Reshaping a nanobody against RatA

A tyrosine on a loop of RatA, just ahead of a helix rich in leucine and isoleucine, sits at the middle of this site, with a proline-containing loop and several charged side chains nearby. The target is the ribosome association toxin RatA from Chloroflexota, possibly one domain of it, and the binder is a nanobody. Every structure and outcome here comes from prediction, and none from an assay.

Target sequence: MYTLQYERVIQAPPDVVWAVISDVERYAEYAPNLSKAVKTSDSTTPTRTCWDTDGRSWNEACVMWEEGEGYAYLVDTTPGDYPYPVTQLKGTWTMQPRQDGVLVTMRFDMTFKYPVPIAWLLFRLGARGFYKTIAELMDNWEAEMLKRARLRRAA

Starting nanobody, numbered sequentially along the chain: QVQLQESGGGLVQPGGSLRLSCAASGLTDSIYIMSWYRQAPGKERELVATTLNSYSSQQYADSVKGRFTISRDNAKNTVSLQMNSLKPEDTAVYYCNLLLFRGGRTDTYWGQGTQVTVSS

Predicted complex (target, then binder):
């Protein structure tokens, strides 16, 4: 099991932060590696489909939702055309109000489909590019949060 | 298209040496992992040695440490496995594997295998 975690303190009201991060269908507007994300079920196990920028798609299931606090998606890696070398991938997005702003955390837990020596090499190879992607996602989220906060103050 | 050509297998007595070679063709300017696997009769395929083309990052199965050495020639896109102090339990079909890494994705390629037999 390998873990990547990224966090940032955002200078925006907690309800603005939650409104942006919880809009899971607009996730692809902020994530530079995705072109589209669409909710596909509102059942007891809500799902969404994501497309990467090369047009490959996969399904994800919401496995945790705590209103105003966070959510988690478990990726369905079982289709034979799933593009990444993982057998398990879980993303967790949380926020925590603090005195210095709102702490937003993204955590990704993964297992690779290769033996441990190769899994470790793949993890090292991918980590820098992965951190660049989630830092850009956070930049885009922060820009939207700050924009909404400014517009609300001016109104 | 990426293709792998293995060579260097054969019959050797216990304590002897063999050198396996795997040449990759059809590669572009990419990061890749080259590995040797082996499969003995009635057993599952197991990783023997692996290396990354960009860094010195050789890894070995415990059963071959100190006896086997993986090396690469990036100019020829070739990896070699020097096998010393061979034992009968090293008898297997040895497979070259190449794993291309691009944008977080992997593509996997296998050689056809080369037989190594260690017998007195």

That tyrosine is the target's Y114. The nanobody's CDR1, CDR2 and framework lie against the helix, around target I118, L121, L122 and L125, while CDR3 reaches Y114 and the loop from P83 to P85. All mutations are in the nanobody, and each mutant is compared with the reference, the best design so far.

L99F enlarges the CDR3 leucine that packs against target Y114. The modelled interface deteriorates sharply. The mutant has no reliable placement on RatA, perhaps because a rigid ring cannot fit where the leucine does.

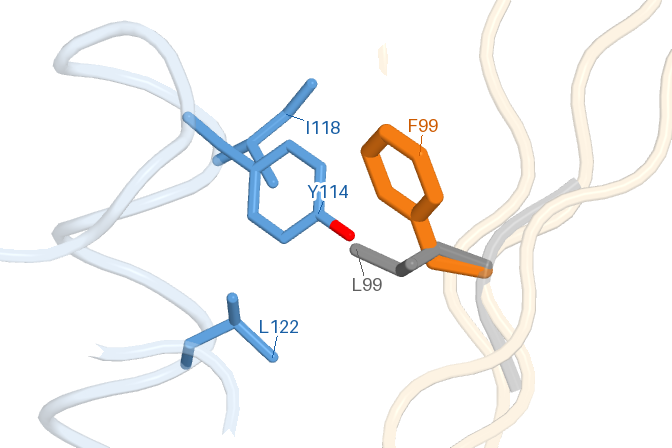
L99F near target Y114, I118 and L122, with the old side chain gray, the new one orange and the target blue. These views use one predicted model apiece and draw its polar contacts as dashes; the discussion ignores those that don't recur across predictions.

R105N replaces a CDR3 arginine that forms salt bridges with target D52 and D54 and rests against P83 and Y84. The result is a large deterioration, with no dependable pose. Asparagine gives up the charge pairing and may offer little to the two rings in return.

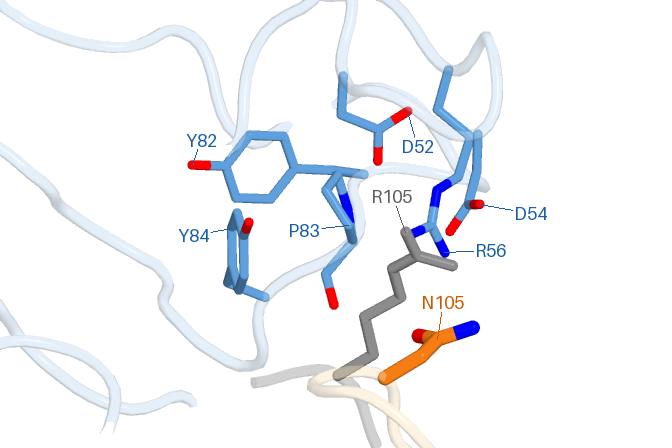
R105N with target D52, D54, P83 and Y84.

S35M+G104F puts bulk at a CDR1 serine that grazes target I118 and a CDR3 glycine that grazes Y84 and P85. Here the modelled interface deteriorates badly, and no convincing complex forms. Methionine could crowd the site, or the loop could need glycine's flexibility; the two cannot be separated.

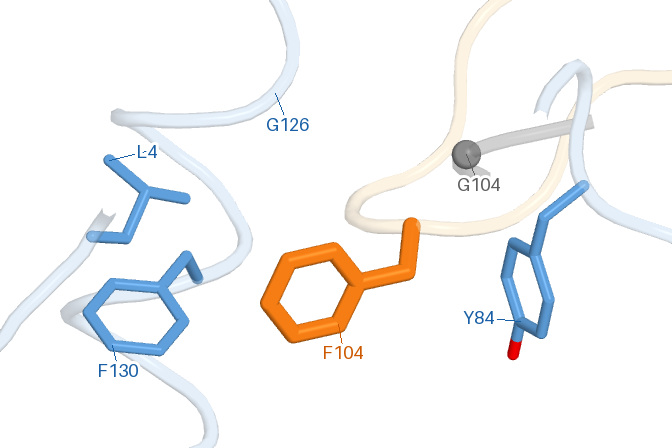
G104F with target Y84, G126 and F130.

R105A+T106V removes the salt-bridging arginine along with a CDR3 threonine that contacts target P85 and L122 and hydrogen-bonds to Y114. The modelled interface improves, and this pair becomes the reference. A105 still lies on P83 and Y84, and V106 on P85, though the salt bridges and the hydrogen bond are gone. Compact nonpolar side chains seem to suit this loop, probably because they cover its rings without burying polar groups.

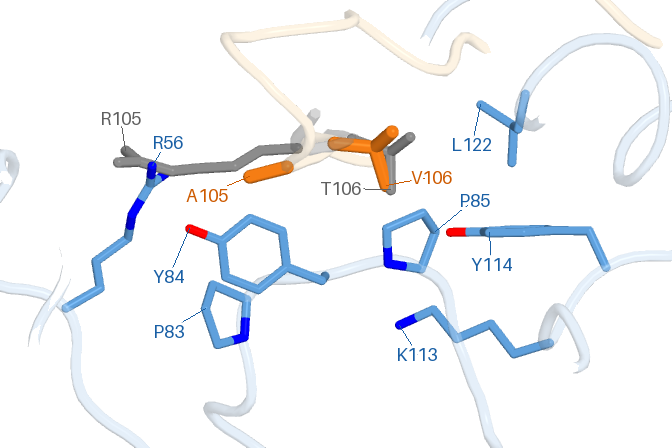
R105A+T106V with target P83, Y84, P85 and Y114.

F101M+A105F changes the CDR3 phenylalanine lying on target L125 and G126 and the alanine on P83 and Y84. Against the new reference, the modelled interface deteriorates. M101 touches L122 and L125 but not G126, and F105 keeps P83 while trading Y84 for R56. Either a poorer fit on the helix or excess bulk at the loop could be responsible.

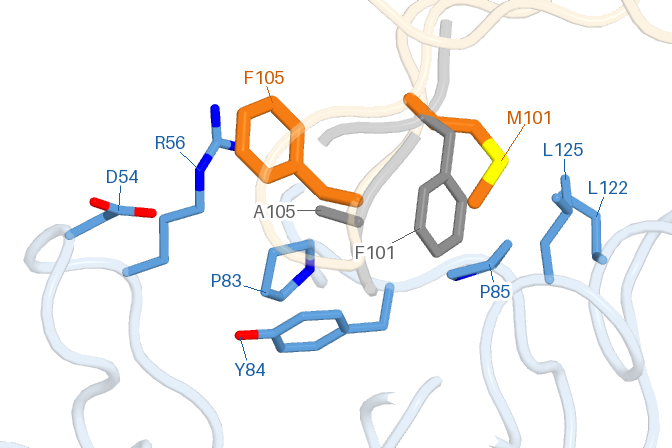
F101M+A105F with target R56, P83, L122 and L125.

A105R puts arginine back in place of the alanine on target P83 and Y84, keeping V106. The modelled interface plainly deteriorates. Instead of recovering its salt bridges, the arginine ends up near target R56, where like charges would repel. With valine next door, then, alanine is preferred in its own right.

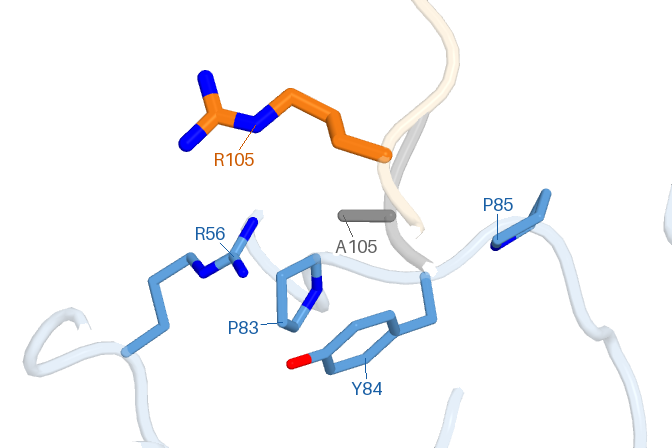
A105R with target R56, P83 and Y84.

S35Y alters only the serine at the edge of target I118. A steep deterioration follows, and the nanobody finds no settled pose. Taken with the methionine mutant, this suggests there is little room at position 35.

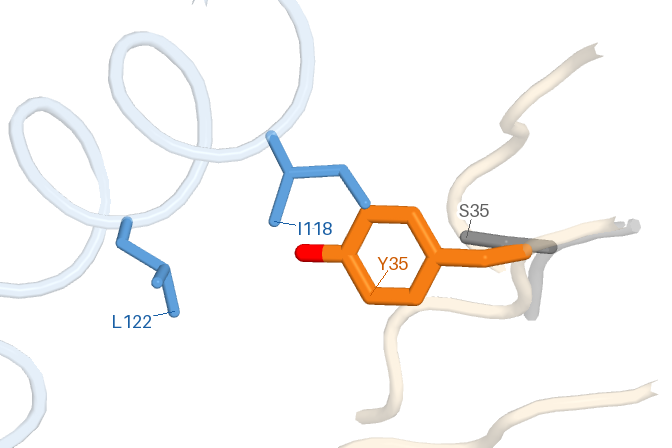
S35Y laid onto the earlier design's pose, with target I118 and L122.

T50F+S56G+T108P changes a CDR2 threonine on target I118, a CDR2 serine with no steady contact, and a CDR3 threonine hydrogen-bonded to Y114. Together they improve the modelled interface, and all three are carried forward. F50 spans P117, I118 and L121, G56 stays clear of the target, and P108 only brushes Y114. Nanobody Y37 also gains contact with target P115, while Q59 loosens from P117. A broad ring on the nonpolar start of the helix is an attractive explanation, but glycine and proline can both reshape loops, so the credit stays with the group.

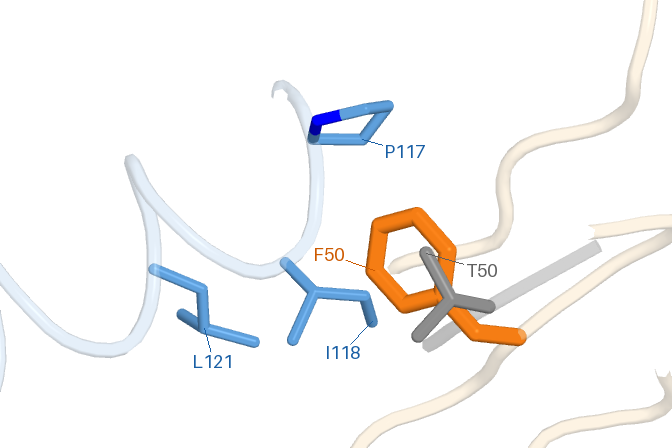
T50F with target P117, I118 and L121.

I31T makes a CDR1 residue that packs against target L125 smaller and more polar. The modelled interface is essentially unchanged, and the reference keeps isoleucine. Threonine still reaches L125, so a smaller branched side chain appears sufficient.

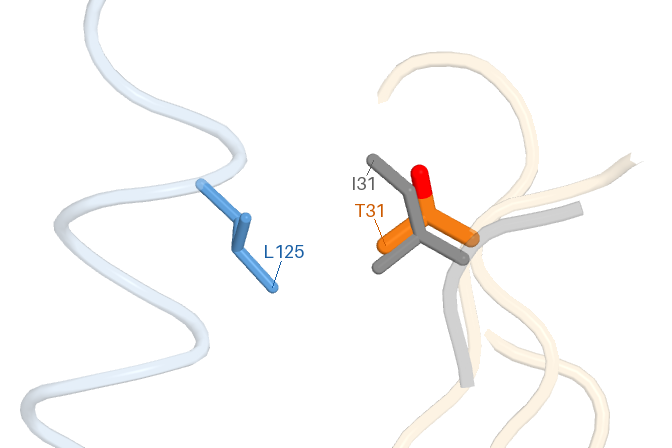
I31T with target L125.

Q59S+V106I shortens a CDR2 glutamine that skims target P117 and lengthens the valine, which lies on P85 and now makes a backbone-to-backbone hydrogen bond with P83. This time the modelled interface deteriorates. S59 has no steady contact, while I106 keeps the valine's contacts and adds L122. In CDR1, however, I31 loses target L125 and I33 loses L122. The longer side chain may nudge the helix away from CDR1, although Q59S could also contribute.

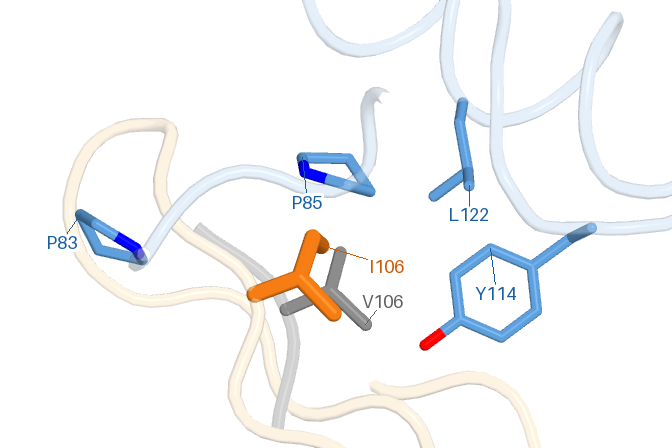
V106I with target P83, P85 and L122.

L52D puts a charge at a CDR2 leucine that only just reaches target L121. The modelled interface improves, giving a new reference. Nanobody D52 packs against L121, and nearby Y55 now settles onto target L121, R124 and L125 and hydrogen-bonds to R128. Aspartate is an unlikely partner for leucine, so the benefit is probably indirect: it may favor a CDR2 shape that brings the tyrosine onto the helix.

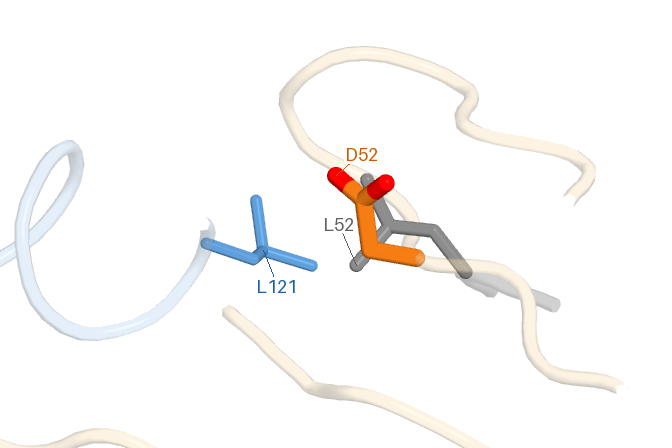
L52D with target L121.

Y55W+L99F enlarges both that tyrosine, lying across the helix, and the leucine on target Y114. The modelled interface deteriorates greatly, and the nanobody adopts a different pose. W55 contacts W120, L121 and R124, without L125 or the bond to R128, while F99 leaves Y114 for P117 and I118. Since L99F was damaging alone in the starting design, this says little about tryptophan itself.

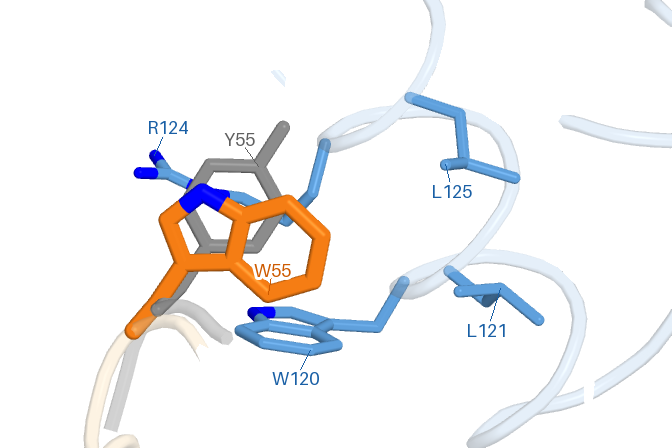
Y55W with target W120, L121, R124 and L125, the old binder laid onto the new pose.

L99V shortens the same leucine against target Y114. The deterioration is severe, leaving no credible placement. With both a larger and a smaller side chain disfavored, the position seems to need leucine's particular reach and shape.

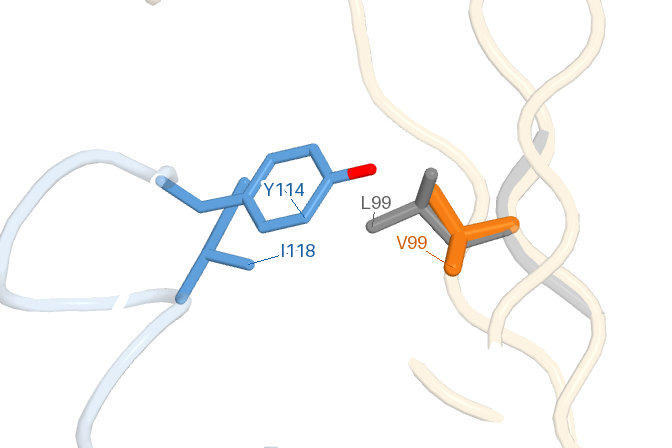
L99V laid onto the earlier design's pose, with target Y114 and I118.

I33L+F101I+P108M changes the CDR1 isoleucine on target L121 and L122, the phenylalanine on L125 and G126, and the proline beside Y114. The modelled interface deteriorates markedly, with no trustworthy pose to inspect. All the replacements are nonpolar, so shape or loop conformation is the likelier problem, but no single mutation can be blamed from this mutant.

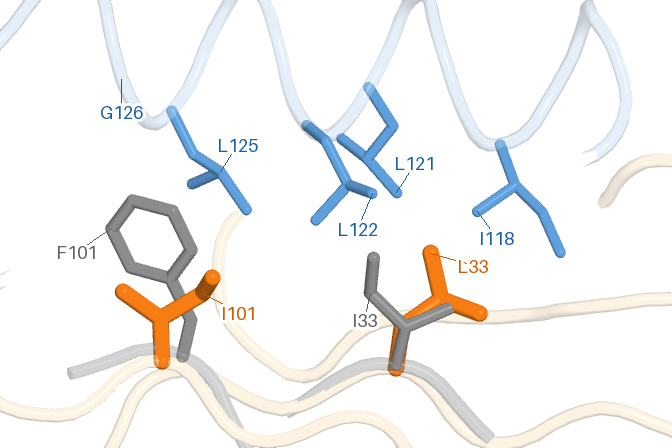
I33L+F101I laid onto the earlier design's pose, with target L121, L122, L125 and G126.

A105F, now on its own, replaces the alanine against target P83 and Y84. The modelled interface deteriorates. The ring keeps Y84 and reaches target N33, D52 and W58. Elsewhere, nanobody D52 gains L125, L99 gains L122, and Y55 hydrogen-bonds to R124. But V106 loses its backbone bond to P83, which suggests that the ring finds room by pulling CDR3 off the target loop.

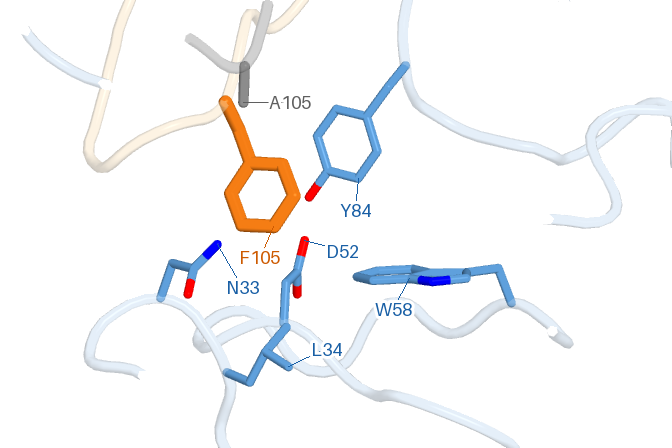
A105F with target N33, D52, W58 and Y84, the old binder laid onto the new pose.

F101I changes just the phenylalanine over target L125 and G126. Its effect is a large deterioration, and no well-defined pose emerges. Glycine leaves a shallow patch on a helix that a flat ring can cover, and neither branched isoleucine nor flexible methionine seems to do that job as well.

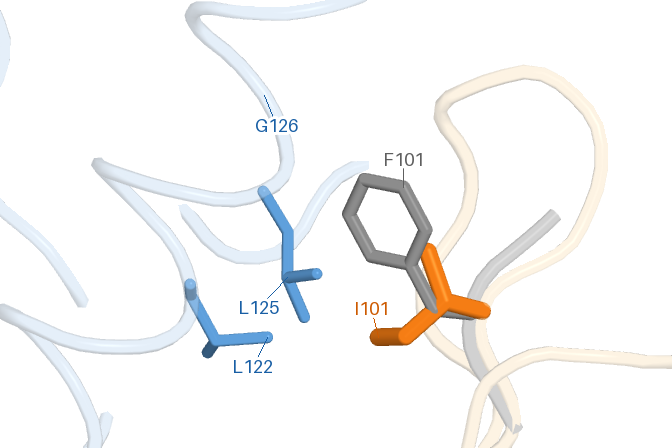
F101I laid onto the earlier design's pose, with target L122, L125 and G126.

The best design is therefore the reference established by L52D, carrying T50F+L52D+S56G+R105A+T106V+T108P. Its modelled interface is greatly improved over the start, though the prediction is only moderately confident.

Final nanobody: QVQLQESGGGLVQPGGSLRLSCAASGLTDSIYIMSWYRQAPGKERELVAFTDNSYGSQQYADSVKGRFTISRDNAKNTVSLQMNSLKPEDTAVYYCNLLLFRGGAVDPYWGQGTQVTVSS

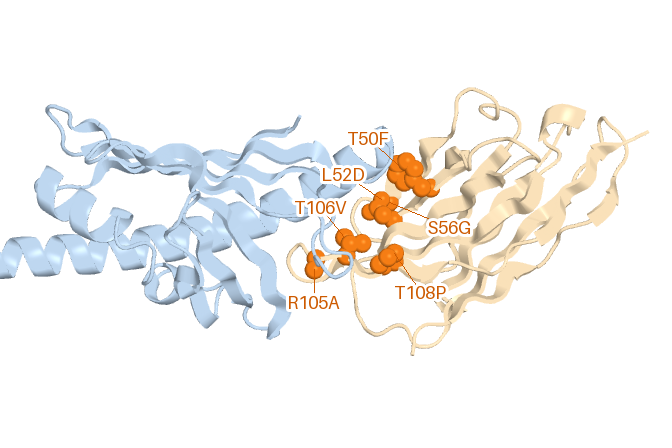
The final complex, with the target pale blue, the nanobody pale orange and the side chains that differ from the start as orange spheres.

The predictions favor close nonpolar coverage of the RatA helix. Nanobody L47 and F50 cover the stretch around target I118, I33 meets L121 and L122, and F101 lays a ring over L125 and G126. Position 31 accepts isoleucine or threonine against L125. Aspartate at 52 is favored, apparently because it lets Y55 lie on the helix and join S54 in hydrogen-bonding to target R128. At the target's loops, the preference is for leucine at 99 against Y114, alanine at 105 against P83 and Y84, and valine at 106 against P85, with its backbone bonded to P83.

The predictions disfavor bulk at nanobody position 35, a larger or smaller residue at 99, loss of the ring at 101, and asparagine, arginine or phenylalanine at 105. Positive charge near target R56 also looks unhelpful, and nanobody R102, which still sits there, remains untested. Overall, a snug fit appears to matter more to this target than salt bridges or added contacts.